# How a nanobody meets the C-terminal domain of CapF

The target is the C-terminal domain of a capsular polysaccharide assembling protein, CapF, from a Deltaproteobacteria bacterium: MRGVSVRPVQTFTDPRGVLEKLHPEPVLGEVYLVRVAPGASRGHHLHRRMGEWFTAISGRGVLGLFAPETGELEHLPLHGARVYVPPGVAHALFAEVGDAPWVVLACAEGGHDPEDVERVVVPGPGGEGW

The binder is a nanobody, which reaches its target mainly through three loops, CDR1, CDR2 and CDR3. Its starting sequence is: QVQLVESGGGLVQAGGSLRLSCAVSGRTSSTRFVGWFRQAPGKEREFVATIYVSEDVTLYADSVKGRFTISRDTAKNMVFLQMNSLKIEDTALYYCAVILSRRLSPLRREDGYDYWGQGTQVTVSS

Residues are numbered sequentially along each chain. The structures and effects described here are computed, not measured: they are what a structure prediction model expects, and real binding may differ.

The site on the target combines a strand, running from Gly71 to Leu76, with nearby Phe66 and several loops. One of these is the chain's tail, from Pro123 to Trp130. The surface is mixed: Phe66, Leu73, Val121, Pro123 and Trp130 are hydrophobic, Glu72, Glu74 and Glu128 carry negative charge, and the glycine-rich stretches expose backbone. Each mutant below is compared with the best design so far.

## The CDR2 tip and the CDR3 arm

The first mutant, S54F/L104F, changes one residue in CDR2 and one in CDR3, and its predicted binding is much stronger. The starting design gives no interface the model trusts, so the old side chains have no reliable contacts to compare. In the mutant, Phe54 lies against the target's Glu128 and Trp130, while Phe104 covers Glu72 and Glu74. Two large aromatic side chains probably offer more surface to bury, but the pair cannot be split into separate contributions. Both substitutions are carried forward.

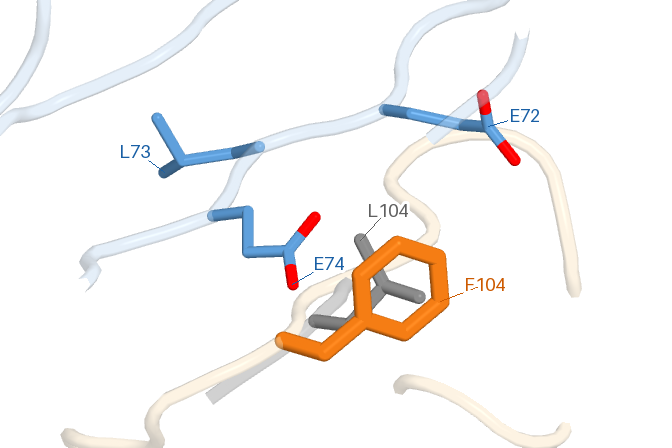
Close-up of L104F beside the target's Glu72, Leu73 and Glu74, with the old side chain in gray, the new one in orange and the target's residues in blue. In every panel, a dashed line is a polar contact in that particular model; the text goes by what most predictions agree on, which may be fewer bonds.

R108G removes a long, charged side chain from CDR3, and it is predicted to weaken binding. In the best design so far, Arg108 packs against the target's Thr70 and Gly71. Gly108 keeps no steady contact, and the binder's Leu59 also loses its place against Phe66. The likely reason is simple: glycine has no side chain with which to cover this part of the target. Arg108 stays.

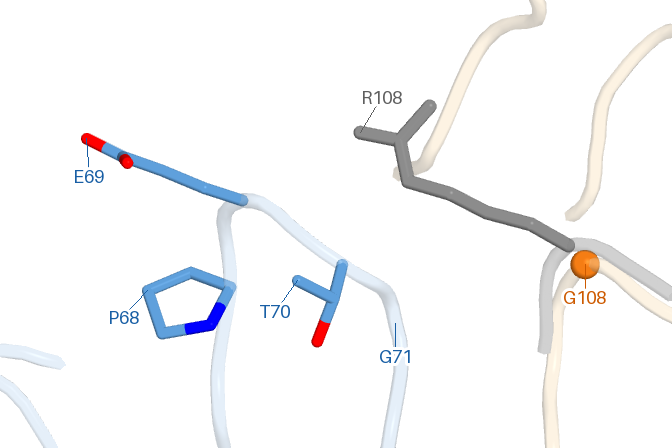
Close-up of R108G, with the target's Pro68, Glu69, Thr70 and Gly71.

The mutant S105G/L107A trims two neighboring CDR3 side chains, and the predicted effect is strongly negative. Ser105 had a backbone H-bond to the target's Leu73; Gly105 only grazes Gly71 and Glu72. Ala107 keeps its backbone H-bond to Gly71 and adds one to Thr70, but it no longer reaches Phe66 as Leu107 did. Elsewhere, Arg103 loses its backbone H-bond to His75, and some CDR2 contacts that appear do not make up for the losses. Smaller side chains probably leave less surface buried, though the two substitutions cannot be judged separately. Neither is kept.

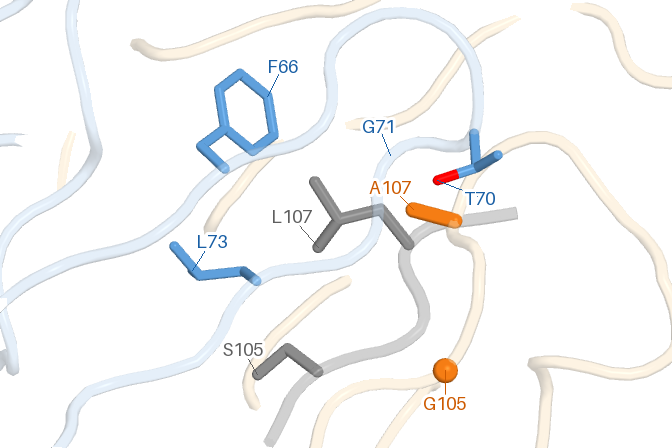
Close-up of L107A and S105G, with the target's Phe66, Thr70, Gly71 and Leu73.

## Around Phe66 and Pro125

V57N puts a polar amide in CDR2, and predicted binding is much weaker. Val57 sits among three hydrophobic residues of the target, Phe66, Val121 and Pro123. With Asn57 the model no longer settles on an interface at all. A polar side chain is probably a poor match for such greasy surroundings, where it would give up water for little in return. The best design so far keeps Val57.

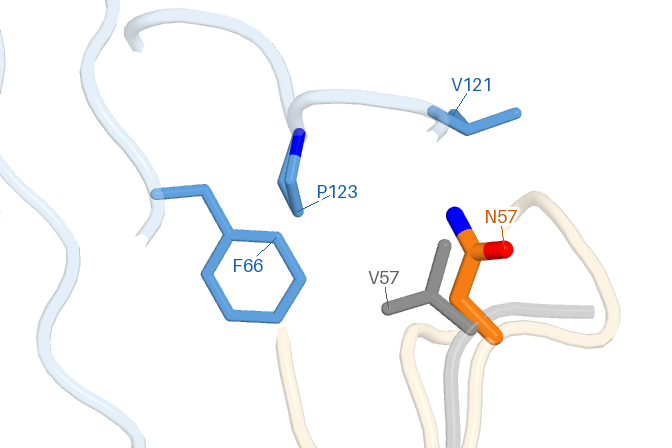
Close-up of V57N, laid onto the earlier design's pose, with the target's Phe66, Val121 and Pro123.

S101N enlarges a polar side chain in CDR3, and the predicted effect is close to nil. Ser101 lies at the margin, only just meeting the target's Pro125. Asn101 touches Pro125 and Gly126 just as lightly. One small polar residue replaces another where little contact is at stake, which probably explains the result. The substitution is not carried forward.

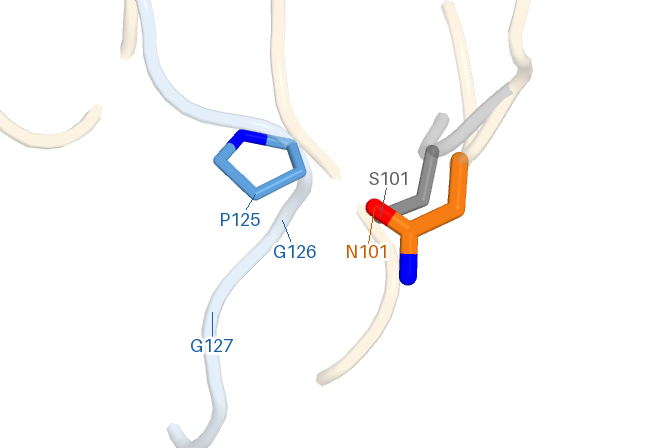
Close-up of S101N, with the target's Pro125, Gly126 and Gly127.

L107W places a much larger aromatic residue in CDR3, and it is predicted to weaken binding greatly. Leu107 packs on the target's Phe66 and Gly71 and holds a backbone H-bond to Gly71. With Trp107, no reliable interface remains. Trp suits hydrophobic surfaces in general, so bulk is the likelier problem: the space that takes leucine may not admit the wider side chain. Leu107 remains in the best design so far.

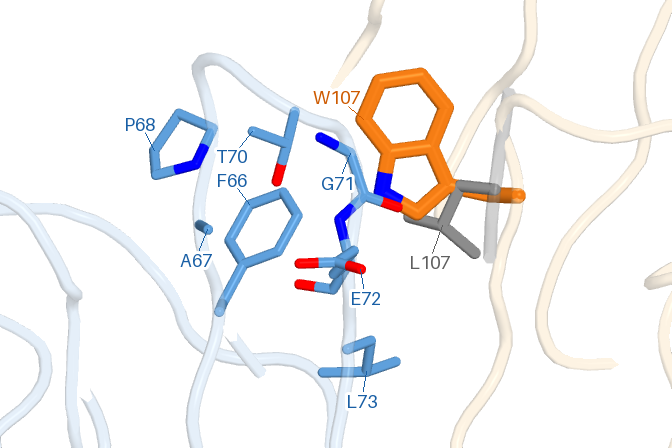
Close-up of L107W, laid onto the earlier design's pose, with the target's Phe66, Gly71, Leu73 and nearby residues.

## The Pro123 loop and the Leu73 strand

T28K/Y52R adds a positive charge in CDR1 and another in CDR2, and predicted binding is much weaker. Thr28 makes only slight contact with the target's Trp130. Tyr52 does more, packing on Pro123 while its side chain H-bonds to the backbone of Gly124. The model finds no dependable interface for the mutant. Losing the aromatic ring beside Pro123 is a plausible cause, but the share due to Lys28 is unknown. Both substitutions are dropped.

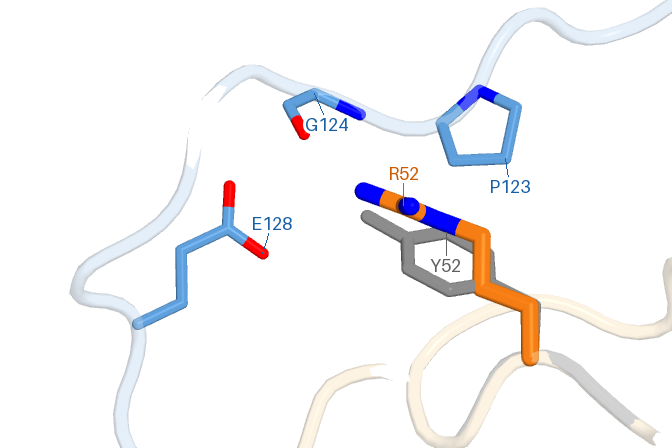
Close-up of Y52R, laid onto the earlier design's pose, with the target's Pro123, Gly124 and Glu128.

S105T adds one methyl group in CDR3, and predicted binding is essentially unchanged. The backbone H-bond to the target's Leu73 survives, as it can when only the side chain differs. Thr105 also packs on Leu73, a contact not seen with Ser105. The extra methyl is probably too small to matter much. Ser105 is retained.

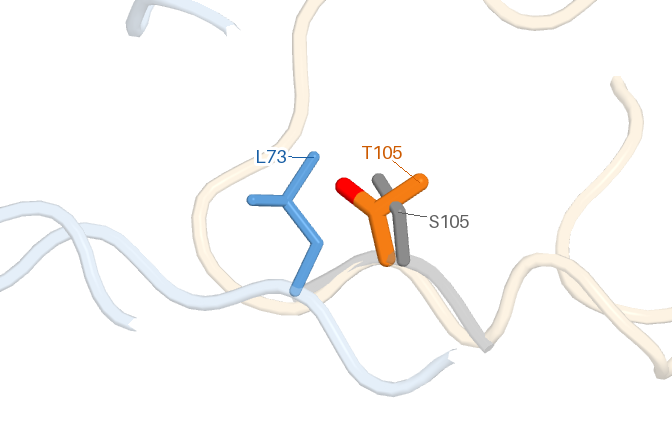
Close-up of S105T, with the target's Leu73.

F104A cuts an aromatic side chain in CDR3 back to a single methyl, and the predicted effect is negative. Phe104 packs across the target's Glu72 and Glu74. Ala104 makes only faint contact with Leu73 and Glu74. The loss of size, and with it of buried surface, is the likely reason. Phe104 stays in the best design so far.

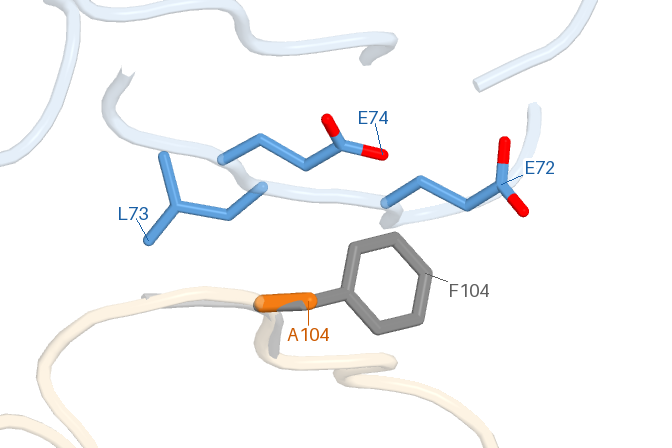
Close-up of F104A, with the target's Glu72, Leu73 and Glu74.

## CDR1 and the Trp130 tail

V34M swaps a compact hydrophobic residue in CDR1 for a longer, more flexible one, and it is predicted to weaken binding. Val34 packs on the target's Trp130, but Met34 finds no steady contact. The disturbance spreads, as Val24, Thr31 and Val53 of the binder all lose their contact with the same tryptophan. Since both residues are hydrophobic, shape and size probably matter here more than polarity. Val34 is kept.

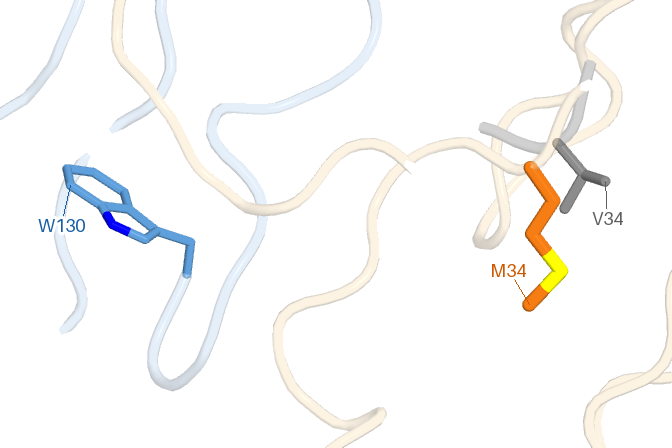
Close-up of V34M, with the target's Trp130.

R32Y/L107W joins a CDR1 substitution to the CDR3 change already seen alone, and predicted binding is much weaker. The side chain of Arg32 H-bonds to the backbone of the target's Gly124 and Pro125, and also packs on Pro125 and Gly126. The mutant has no interface the model trusts. L107W is enough by itself to bring about such a loss, so the pair says little about Tyr32. The best design so far is unchanged.

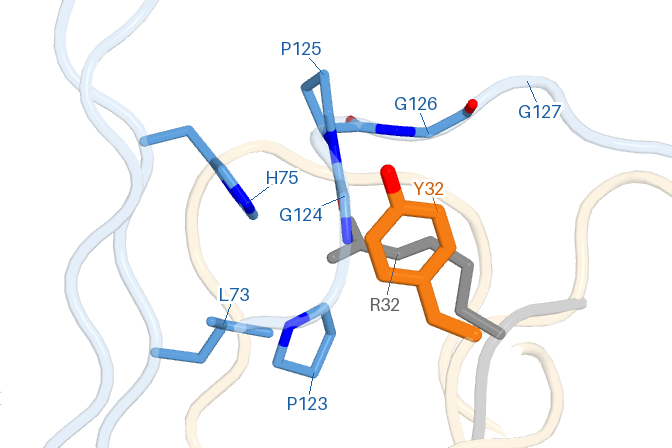
Close-up of R32Y, laid onto the earlier design's pose, with the target's Pro123, Gly124, Pro125, Gly126 and nearby residues.

F33W/F104L alters an aromatic residue in CDR1 and another in CDR3, and the predicted effect is strongly negative. Phe33 packs on the target's Leu73 and Pro123, and Phe104 on Glu72 and Glu74. Neither replacement has a contact that can be relied on, because the predicted interface as a whole is lost. A wider ring at 33 and a smaller side chain at 104 could each contribute, and this mutant cannot tell them apart. Both phenylalanines stay.

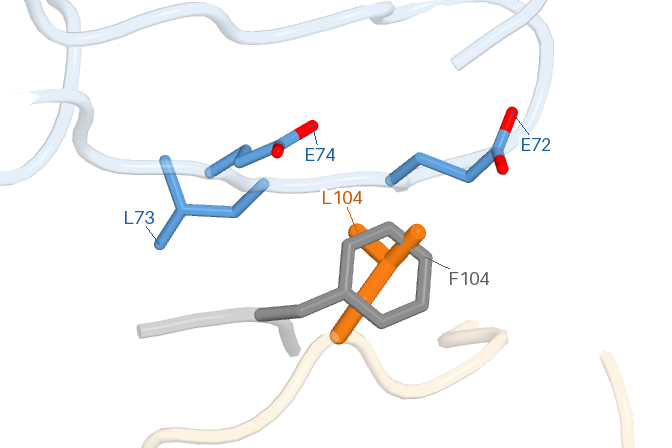
Close-up of F104L, with the target's Glu72, Leu73 and Glu74.

## From Phe66 to Trp130

L59A shortens a hydrophobic side chain in CDR2, and predicted binding is much weaker. Leu59 packs on the target's Phe66; with Ala59 the model has no confidence in any interface. Alanine probably covers too little of that aromatic surface, although a single lost contact seems a thin explanation for so large an effect. Leu59 is retained.

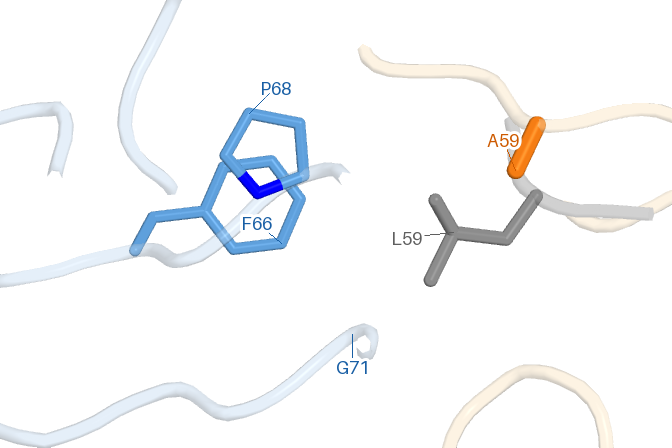
Close-up of L59A, with the target's Phe66, Pro68 and Gly71.

T31V exchanges a hydroxyl for a methyl in CDR1, and it is predicted to strengthen binding. Thr31 and Val31 both pack on the target's Trp130. The contacts alone do not account for the gain: Arg32 loses its H-bond to the backbone of Pro125, Leu59 its packing on Phe66, and the binder's Thr74 its packing on Trp130. A plausible reason is that a wholly nonpolar side chain suits the tryptophan better. Val31 joins the best design so far.

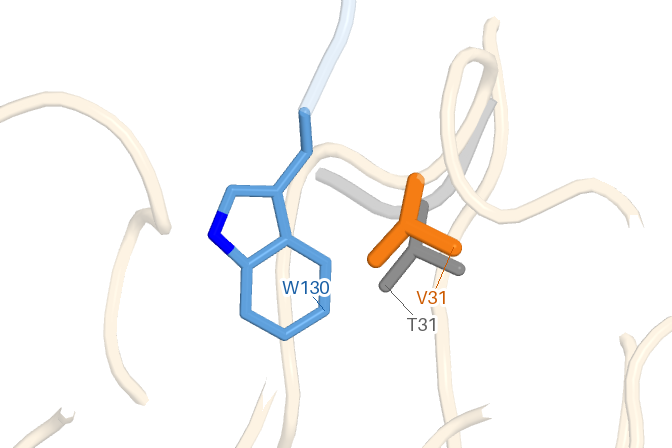
Close-up of T31V, with the target's Trp130.

R109Q removes a positive charge from CDR3, and the prediction hardly moves. Neither Arg109 nor Gln109 makes steady contact with the target, so a neutral result is what the contacts suggest. The substitution is not carried forward.

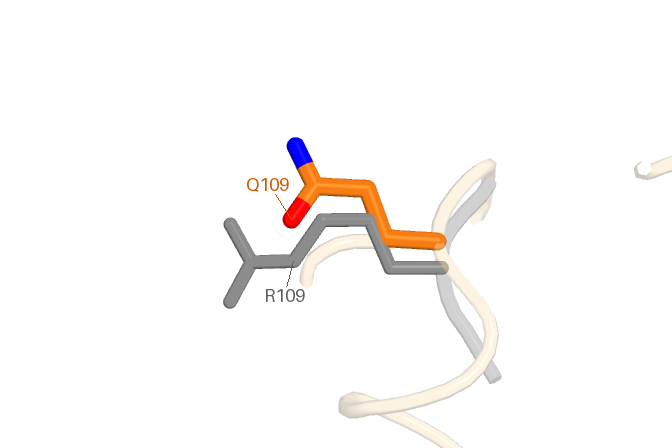
Close-up of R109Q, where no target residue is close enough to be drawn.

## The Pro123 loop and the glutamate strand

Y52M replaces an aromatic residue of CDR2 with a flexible, nonpolar one, and it is predicted to weaken binding greatly. Met52 still packs on the target's Pro123, but the side-chain H-bond to the backbone of Gly124 is gone. Val31 and Phe54 also leave Trp130, and Val57 leaves Phe66, while Thr28 and Thr74 gain contacts with Trp130. Methionine lacks tyrosine's hydroxyl, so the lost H-bond is a likely part of the cause. Tyr52 stays.

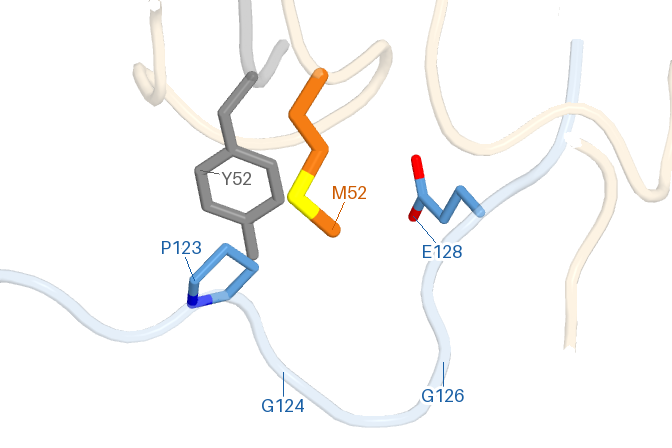
Close-up of Y52M, with the target's Pro123, Gly124, Gly126 and Glu128.

S105Y puts a large aromatic side chain in CDR3, and predicted binding is stronger. The backbone H-bond to the target's Leu73 is kept, as is packing on that residue. Around it, Leu59 gains contact with Pro68, Phe54 moves from Glu128 to Gly126, and the Arg32 side chain H-bonds to the backbone of Pro125 instead of Gly124. Tyrosine probably covers more of Leu73 than serine can, which would also fit the neutral result with the much smaller threonine. Tyr105 is carried forward.

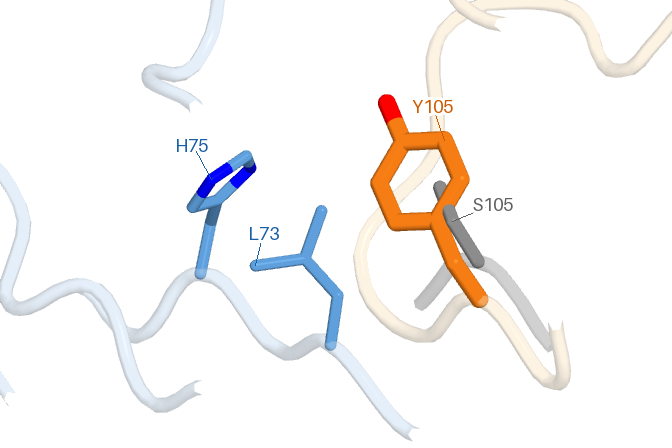
Close-up of S105Y, with the target's Leu73 and His75.

F104L now appears alone in CDR3, and the predicted effect is negative. Leu104 still packs on the target's Glu74 but loses Glu72. The binder's Arg103 gains a salt bridge with Glu74, yet this does not offset the change. As with alanine, a smaller side chain probably covers less of the strand. Phe104 remains.

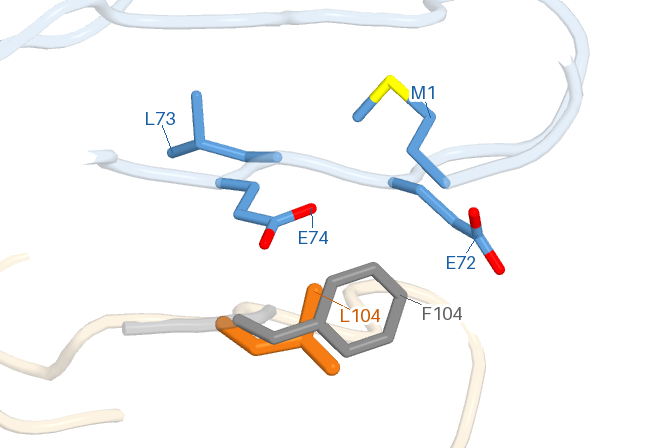
Close-up of F104L, with the target's Met1, Glu72, Leu73 and Glu74.

## The assembled interface

The overall best design carries S54F, L104F, T31V and S105Y. Its predicted binding is far stronger than that of the starting design, and the model is confident of its interface. Its sequence is: QVQLVESGGGLVQAGGSLRLSCAVSGRTSSVRFVGWFRQAPGKEREFVATIYVFEDVTLYADSVKGRFTISRDTAKNMVFLQMNSLKIEDTALYYCAVILSRRFYPLRREDGYDYWGQGTQVTVSS

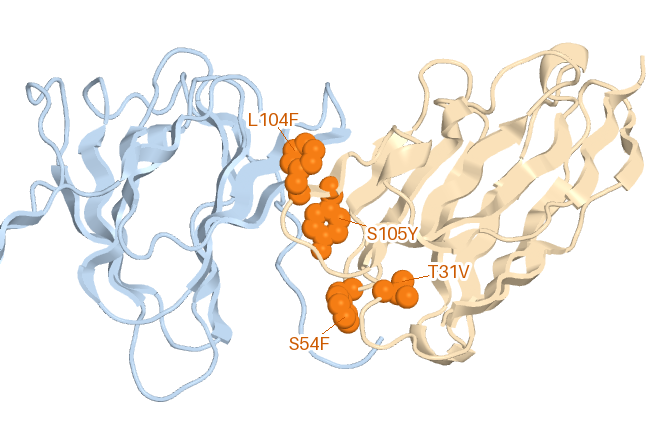
The whole complex, with the target in pale blue, the binder in pale orange, and the side chains that differ from the start as orange spheres.

## What this target wants from a binder

The predictions favor a compact, nonpolar cluster around the target's Trp130. Val31 and Val34 carry much of it, with Val24, Val53 and Phe54 alongside. Valine is preferred to threonine at 31 and to methionine at 34. Phe54 arrives together with Phe104, so its own worth is unproven.

Around Phe66 and Pro123, they favor Val57 and Leu59, and they warn against a polar residue at 57 or a very small one at 59. Position 52 appears to need tyrosine, which combines a ring for Pro123 with an H-bond to the backbone of Gly124. Methionine alone is predicted to be very costly there, and arginine fares badly too, though only alongside T28K.

Along the strand, the predictions favor broad aromatic side chains: phenylalanine at 104, ahead of leucine and alanine, and tyrosine at 105, ahead of serine. Position 107 favors leucine. Tryptophan is predicted to be far worse, and alanine is doubtful, having been seen only with S105G. Arg108 is worth keeping over glycine; in the best design it packs on Gly71 and its side chain H-bonds to the backbone of Pro68.

Arg32 and Phe33 make several predicted contacts, but their substitutions come only in pairs, so their importance is likely rather than shown. Positions 101 and 109 tolerate the changes seen here and offer little leverage. Overall, the predictions favor nonpolar and aromatic surface where the target is hydrophobic, side chains that can H-bond to its exposed backbone, and caution with polar swaps, heavy trimming or added bulk in the core of the interface.